Student: A tyrosine on one of the target's helices lies between two helices of the starting binder. What are these proteins?

Tutor: The target is a RimJ/RimL family protein N-acetyltransferase from Bacteroidota, and the binder is a 76-residue helical minibinder. None of these binders has been made or tested, so every structure and binding effect is a prediction.

Student: Here is the target sequence: MIITGEKFVLRPFTMQDVPAVAKYANNKAIADNLRDVFPHPYSEQDAEEFIRYMTIQSEPMTHFAIDIDGEAVGTIGIFLKSDVYRKNAEIGYWLAEPFWGKGIITEVIKLIVAYAFATFDLVRIYAEPFATNVGSIRALEKAGFVREALLRQAAIKNDVLLDSTIYARLKP

And here is the starting binder, our first reference: MKLSFEEAYIYAEYIVEEFKKGNLNVDFTAEEIKDILNVLFFAYYTGEYLGLSKEDFKELMEKLLEVYEEKKKEEQ

Predicted complex (target, then binder):
Amino acid sequence: MIITGEKFVLRPFTMQDVPAVAKYANNKAIADNLRDVFPHPYSEQDAEEFIRYMTIQSEPMTHFAIDIDGEAVGTIGIFLKSDVYRKNAEIGYWLAEPFWGKGIITEVIKLIVAYAFATFDLVRIYAEPFATNVGSIRALEKAGFVREALLRQAAIKNDVLLDSTIYARLKP
Amino acid sequence: MKLSFEEAYIYAEYIVEEFKKGNLNVDFTAEEIKDILNVLFFAYYTGEYLGLSKEDFKELMEKLLEVYEEKKKEEQ
Repeated sequence: MIITGEKFVLRPFTMQDVPAVAKYANNKAIADNLRDVFPHPYSEQDAEEFIRYMTIQSEPMTHFAIDIDGEAVGTIGIFLKSDVYRKNAEIGYWLAEPFWGKGIITEVIKLIVAYAFATFDLVRIYAEPFATNVGSIRALEKAGFVREALLRQAAIKNDVLLDSTIYARLKP
Repeated sequence: MKLSFEEAYIYAEYIVEEFKKGNLNVDFTAEEIKDILNVLFFAYYTGEYLGLSKEDFKELMEKLLEVYEEKKKEEQ
């Protein structure tokens, strides 16, 4: 249940991760790039609730802590789909702002994609970043994702209409 | 996983419909409830509340987690 990267480890969450997650997730620049289910301000109670669900996840694991130097500095998750979309999964992630721009999230995405294709019966993995999330888009492109769509005015965030995108990678 | 994702999804939909009626009678093992919660977690964080408000969906998840914990004790 551990995936080792160059500068990080992907591992299960424990309840000891609550303080680090609460600290790092409480960042408006992170929250502005995510769906409203990700709260801002991000409280210690929010972290407790999230991590409680992470400690009871089904096997094989779908959601990992991004650990740098023993601290949970982010997360990446695989969201399986049902019905006619059951060969697909969506990925979602965030990384603490001090670690941006260092190639870390690109490597995280590459490792999760490899794990997901090896573990689940999938042919396609996708992400839906806002068009304004240039950091995530660049990381996805570097991880071999291809832009499939621009969804004009598809989201409303902070009372502002935003374009969203679809980036996907197919099983080799 | 005790249930396949597709099986757990069907049961999650059933539980949501019963919850709309004011019922939360679950006849599942702790392990099955865990798999159902996993589906609900995916739905919640992708904004797919299965016809409930976000707040009611979260309430359902919390109540089902309590049921899981009680069933886990009984099965020890």

Would E6Q leave it binding the target any differently?

Tutor: No, essentially no differently, by prediction. In the binder's first helix, E6 touches target S82 and hydrogen-bonds to the backbone of D83. Glutamine keeps S82, reaches R86 and bonds to the K81 backbone instead, so the charge seems dispensable. A tie leaves the reference unchanged.

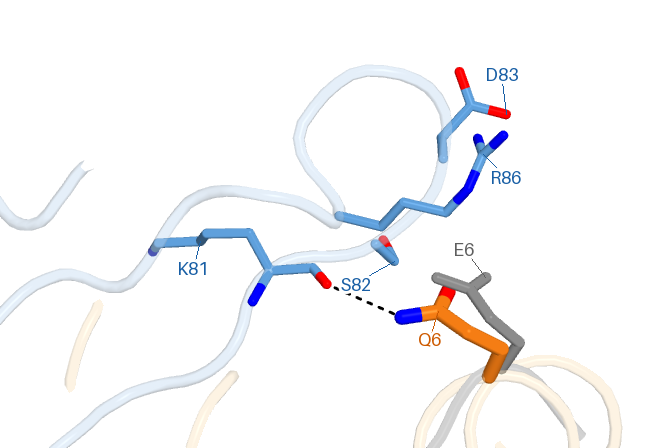
E6Q beside target K81, S82, D83 and R86, with the old side chain gray, the new one orange and target residues blue. The close-ups each come from a single predicted structure, whose polar contacts are dashed; a bond that most other predictions lack is treated as absent in the text.

Student: How should K54W rank against the reference?

Tutor: Below it in predicted binding. K54, in the third helix, rests against target V37, which tryptophan only grazes. Binder Y45 gains a backbone hydrogen bond to target R35, but the bulky ring may fit poorly where a flexible chain sat.

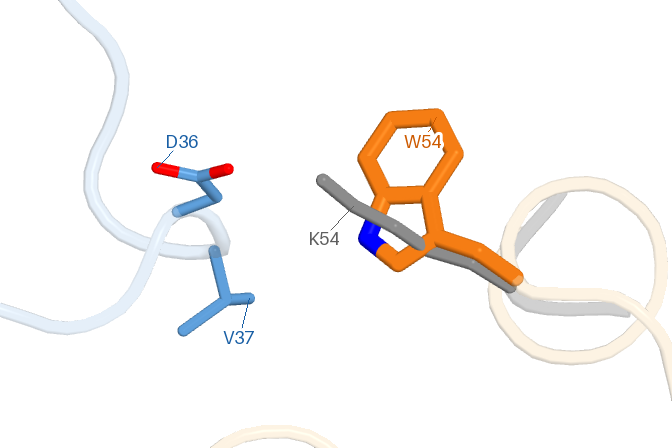
K54W with target D36 and V37.

Student: After M61L, does binding go down?

Tutor: No, it is predicted to stay level. Both hydrophobic side chains lie against target Y53 from the third helix. Elsewhere, gains such as a salt bridge from binder E62 to target R52 accompany losses: binder Y45 and K54 leave target V37, and binder E48 leaves K81.

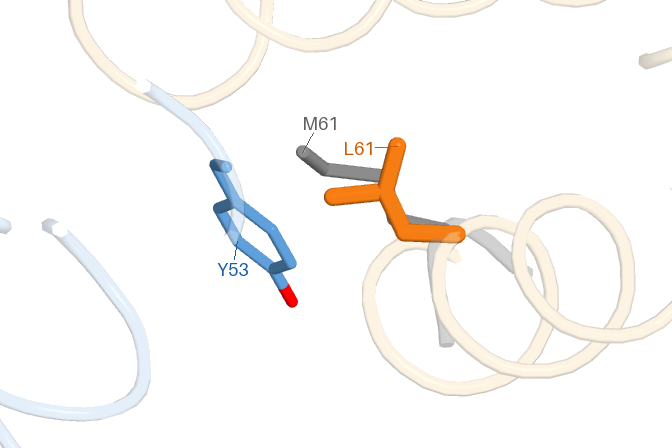
M61L with target Y53.

Student: How would E6R change the interaction?

Tutor: It would be expected to weaken it. Arginine gives up the S82 contact and the D83 backbone bond, and lies against target R86, where like charges probably repel. Binder F5 also loses target K81, and binder K54 loses V37.

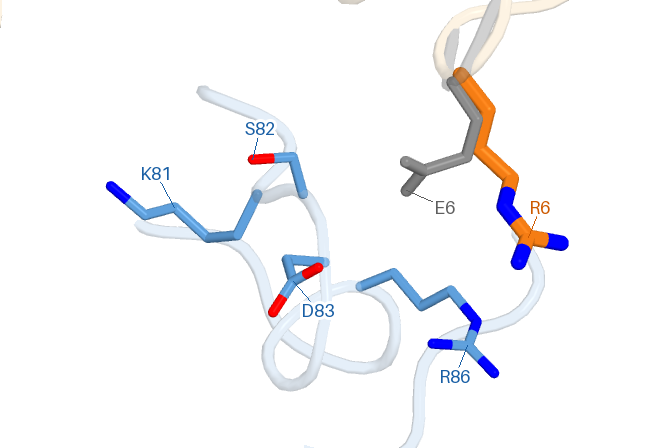
E6R with target S82, D83 and R86.

Student: How is binding affected by E6D?

Tutor: It isn't, really, in the prediction. The shorter acid loses target S82 but still hydrogen-bonds to the D83 backbone, which apparently suffices.

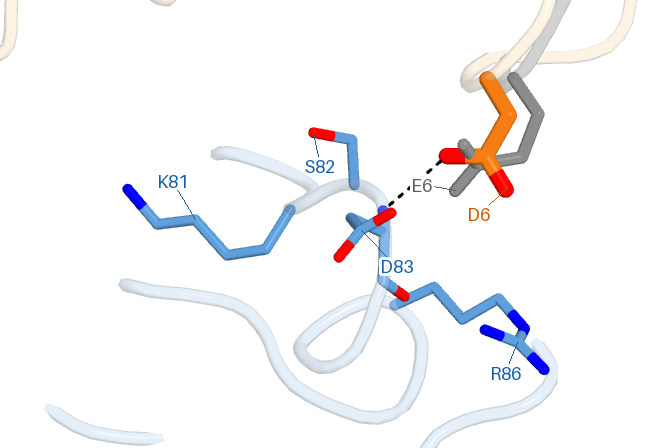
E6D with target S82 and D83.

Student: Tell me if K34N compromises binding.

Tutor: Yes, predicted binding is compromised. K34, in the second helix, lies against target I56. Asparagine keeps that contact and adds a hydrogen bond to its backbone, while binder N38 gains one to target S58. Those gains leave the decline unexplained; length or positive charge may matter.

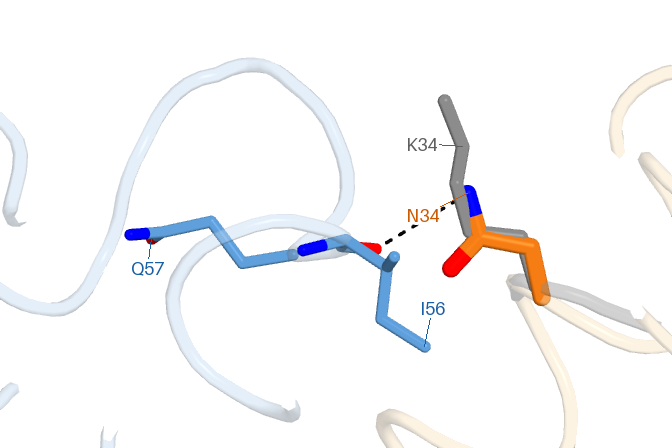
K34N with target I56 and Q57.

Student: Would F5Y make the binder hold on any differently?

Tutor: Hardly, as modelled. F5, in the first helix, covers target L80, K81 and S82. Tyrosine keeps only L80 but hydrogen-bonds to its backbone, plausibly an even trade.

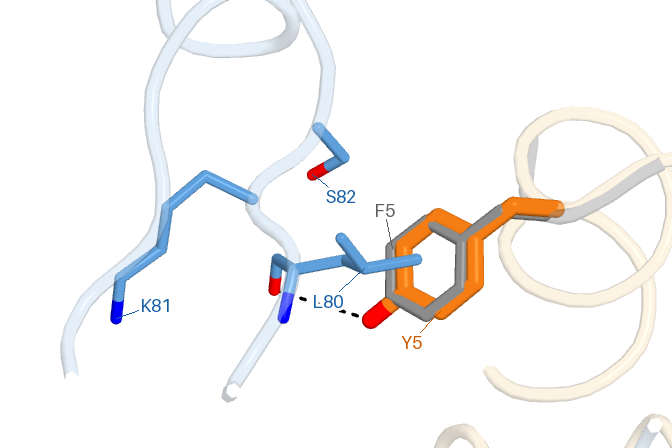
F5Y with target L80, K81 and S82.

Student: Where does K34R rank?

Tutor: Level with the reference in predicted binding. Arginine keeps target I56 and adds Q57, which fits the idea that a long, positive side chain suits this spot. Binder E6 loses its D83 bond and binder K54 its V37 contact, without net cost.

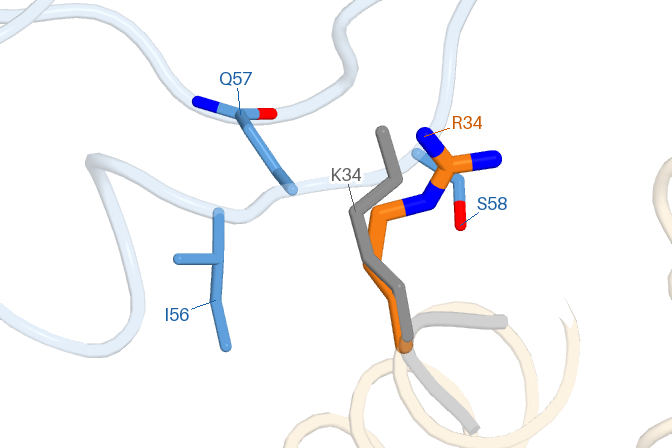
K34R with target I56, Q57 and S58.

Student: Does binding drop after E6Y?

Tutor: Yes, it is predicted to drop. Tyrosine loses target S82 and D83 and finds no lasting partner. Both tolerated substitutions here bond to this loop's backbone, and both weaker ones don't. Since K34R loses that bond harmlessly, though, size may also count.

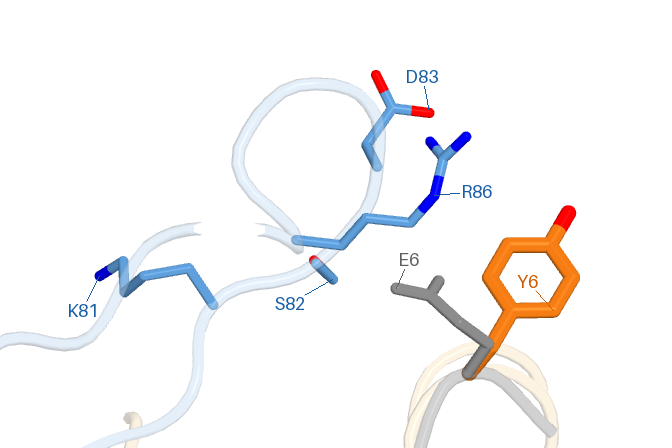
E6Y with target K81, S82, D83 and R86.

Student: What would M1K do to the interaction?

Tutor: It likely wouldn't change it, going by the prediction. Neither residue at the binder's N-terminal tip stays in touch with the target.

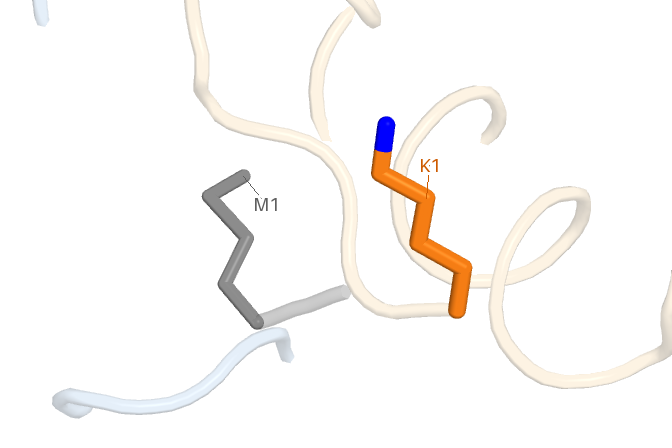
M1K, with the old binder laid onto the new pose and no target residue near enough to draw.

Student: How does E48L affect binding?

Tutor: Negatively, as computed. E48, in the loop after the second helix, forms a salt bridge with target K81, whereas leucine has no stable contact. M61L loses that bridge without harm, so an exposed hydrophobic side chain may be part of the cost.

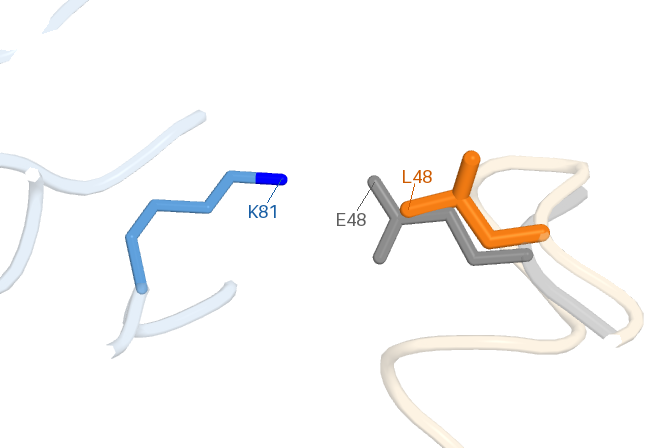
E48L with target K81.

Student: Tell me whether E62R hurts binding.

Tutor: No, predicted binding is intact, and about the same. E62, in the third helix, sits near the like charge of target E49, and arginine turns that into a salt bridge. The contacts don't explain why this brings no gain, though exposed salt bridges are often worth little.

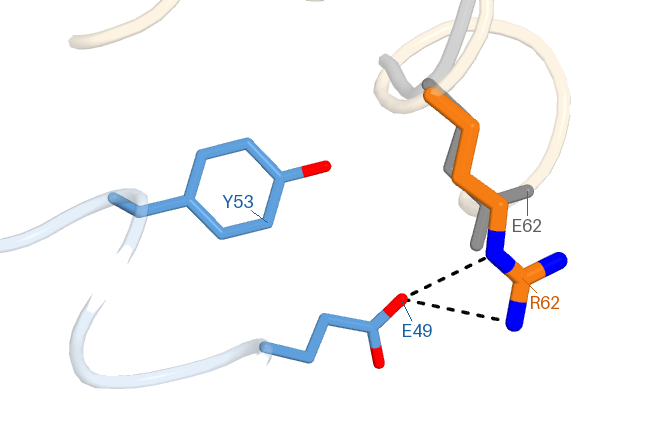
E62R with target E49 and Y53.

Student: Would the L65P variant bind any differently?

Tutor: Yes, far more weakly, by prediction. L65 nestles against target R52 and Y53, while proline touches only I56. Proline also lacks the backbone hydrogen a helix needs, so it probably distorts the third helix. New contacts from binder K34 to Q57 and N38 to S58 don't compensate.

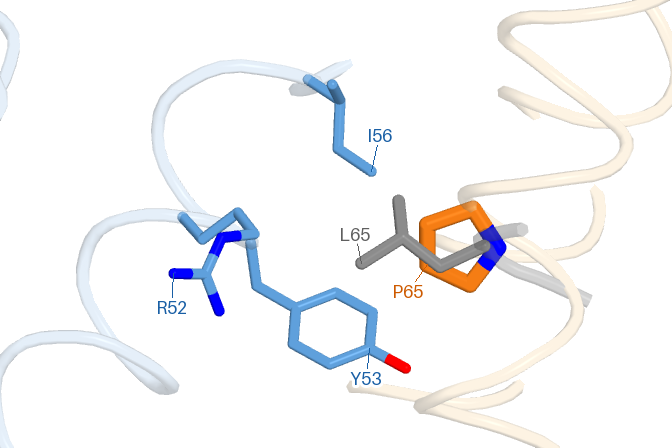
L65P with target R52, Y53 and I56.

Student: How should N38A be ranked?

Tutor: Below the reference in modelled binding. N38, in the second helix, meets target S58, and alanine seems too short to keep any contact. Binder K34 picks up S58, apparently without making up the loss.

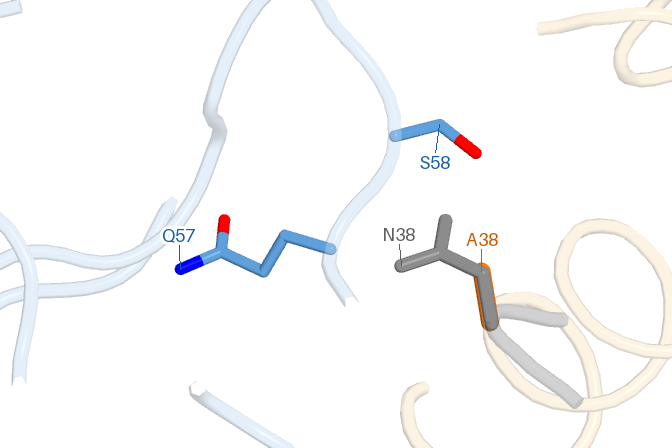
N38A with target Q57 and S58.

Student: With Y9W, does binding fall?

Tutor: No, it is expected to stay level. Either ring leans on target S82 from the first helix, so the larger one seems to add nothing. Binder E6 again loses its D83 bond without evident cost.

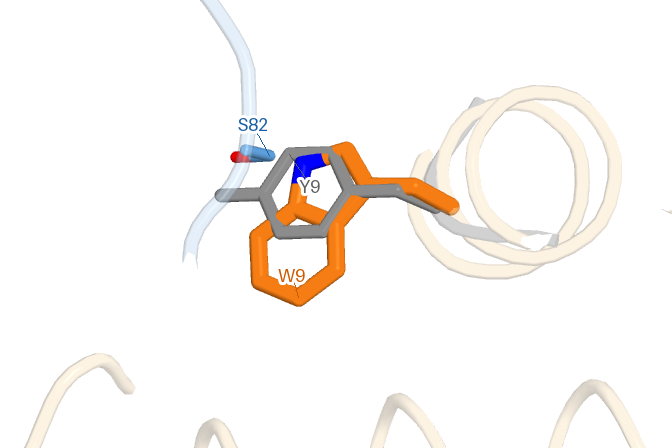
Y9W with target S82.

Student: How would F42D change the interaction?

Tutor: It is predicted to strengthen it. F42, in the second helix, touches target T62, H63, F79 and L80. Aspartate keeps only F79 but hydrogen-bonds to H63, and binder K34 gains target Q57. The histidine may prefer a small polar partner to a large ring, even with less surface covered. This variant becomes the reference.

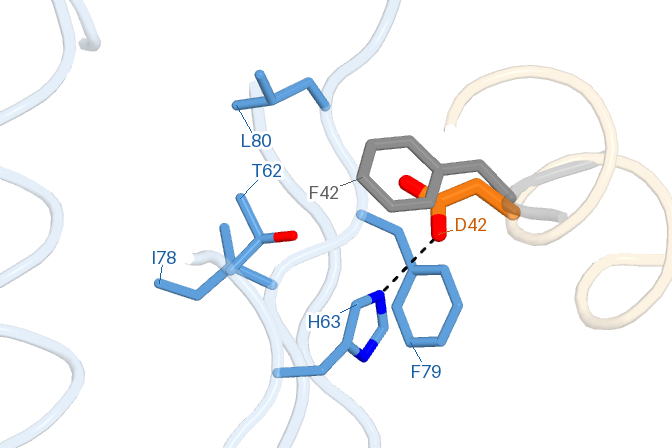
F42D with target T62, H63, F79 and L80.

Student: How is binding affected by N38Y on that background?

Tutor: Negatively, in the prediction. Here N38 touches target Q57 and S58 and hydrogen-bonds to the backbones of I56 and S58. Tyrosine keeps an S58 contact and reaches T62 with a hydrogen bond, but forfeits both backbone bonds, and binder K34 loses Q57. With alanine also weaker, a compact amide seems to suit this loop. We keep N38.

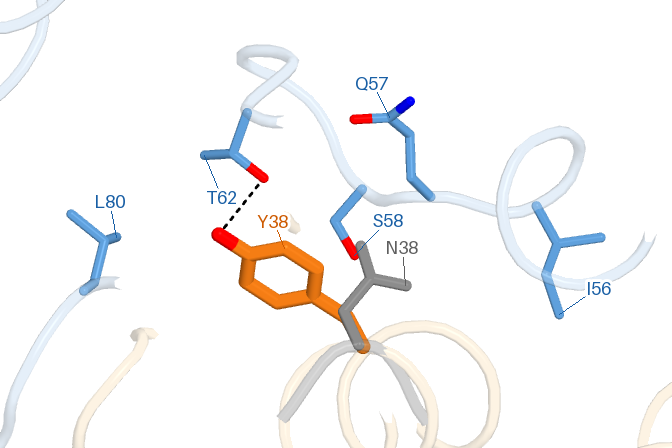
N38Y with target I56, Q57, S58 and T62.

Student: Tell me if Y45L compromises binding.

Tutor: It doesn't; it is predicted to strengthen it. Y45, in the second helix, lies against target V37 and F79. Leucine trades V37 for F50, and probably fits better between the two phenylalanines. Binder E62 also escapes target E49 and hydrogen-bonds to Y53, which may contribute, while binder F41 loses H63. This substitution is carried forward.

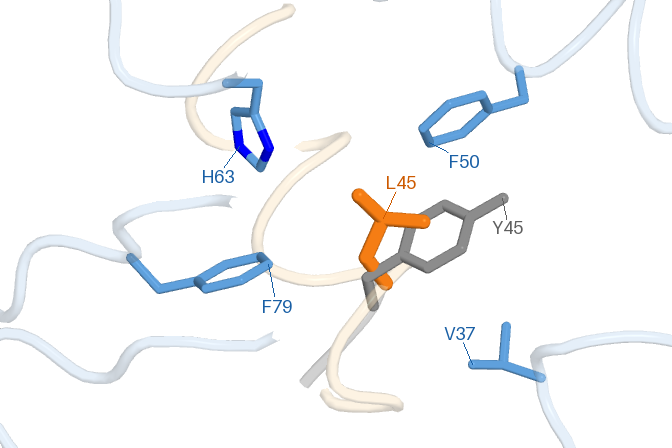
Y45L with target V37, F50, H63 and F79.

Student: Which design is best overall?

Tutor: F42D/Y45L, which is predicted to bind better than the start and has a confidently modelled interface. Its sequence is: MKLSFEEAYIYAEYIVEEFKKGNLNVDFTAEEIKDILNVLFDAYLTGEYLGLSKEDFKELMEKLLEVYEEKKKEEQ

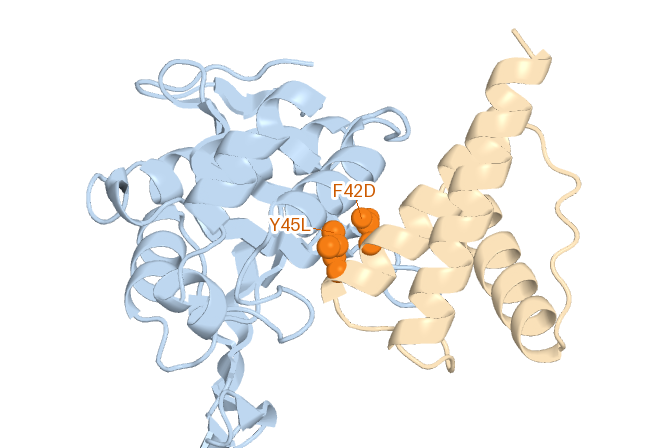
The final complex, with the target pale blue, the binder pale orange and the substituted D42 and L45 side chains as orange spheres.

Student: So what does this target want from a binder?

Tutor: The predictions favor a hydrophobic center with well-placed polar partners. Binder F41 covers target F50, Y53 and M54, though it is never varied here. Leucine at binder position 45 suits target F50 and F79, while methionine or leucine at 61 and leucine at 65 lie against Y53. Aspartate at 42 serves target H63, asparagine at 38 bonds to the backbone of the I56 to S58 loop, and lysine or arginine at 34 lies along I56.

Around the rim, they favor keeping E48 and K54, and allow some choice: the rings tried at 5 and 9, glutamate, aspartate or glutamine at 6, and either charge at 62 on the starting background. They disfavor arginine or tyrosine at 6, asparagine at 34, alanine or tyrosine at 38, leucine at 48, tryptophan at 54 and, most of all, proline at 65.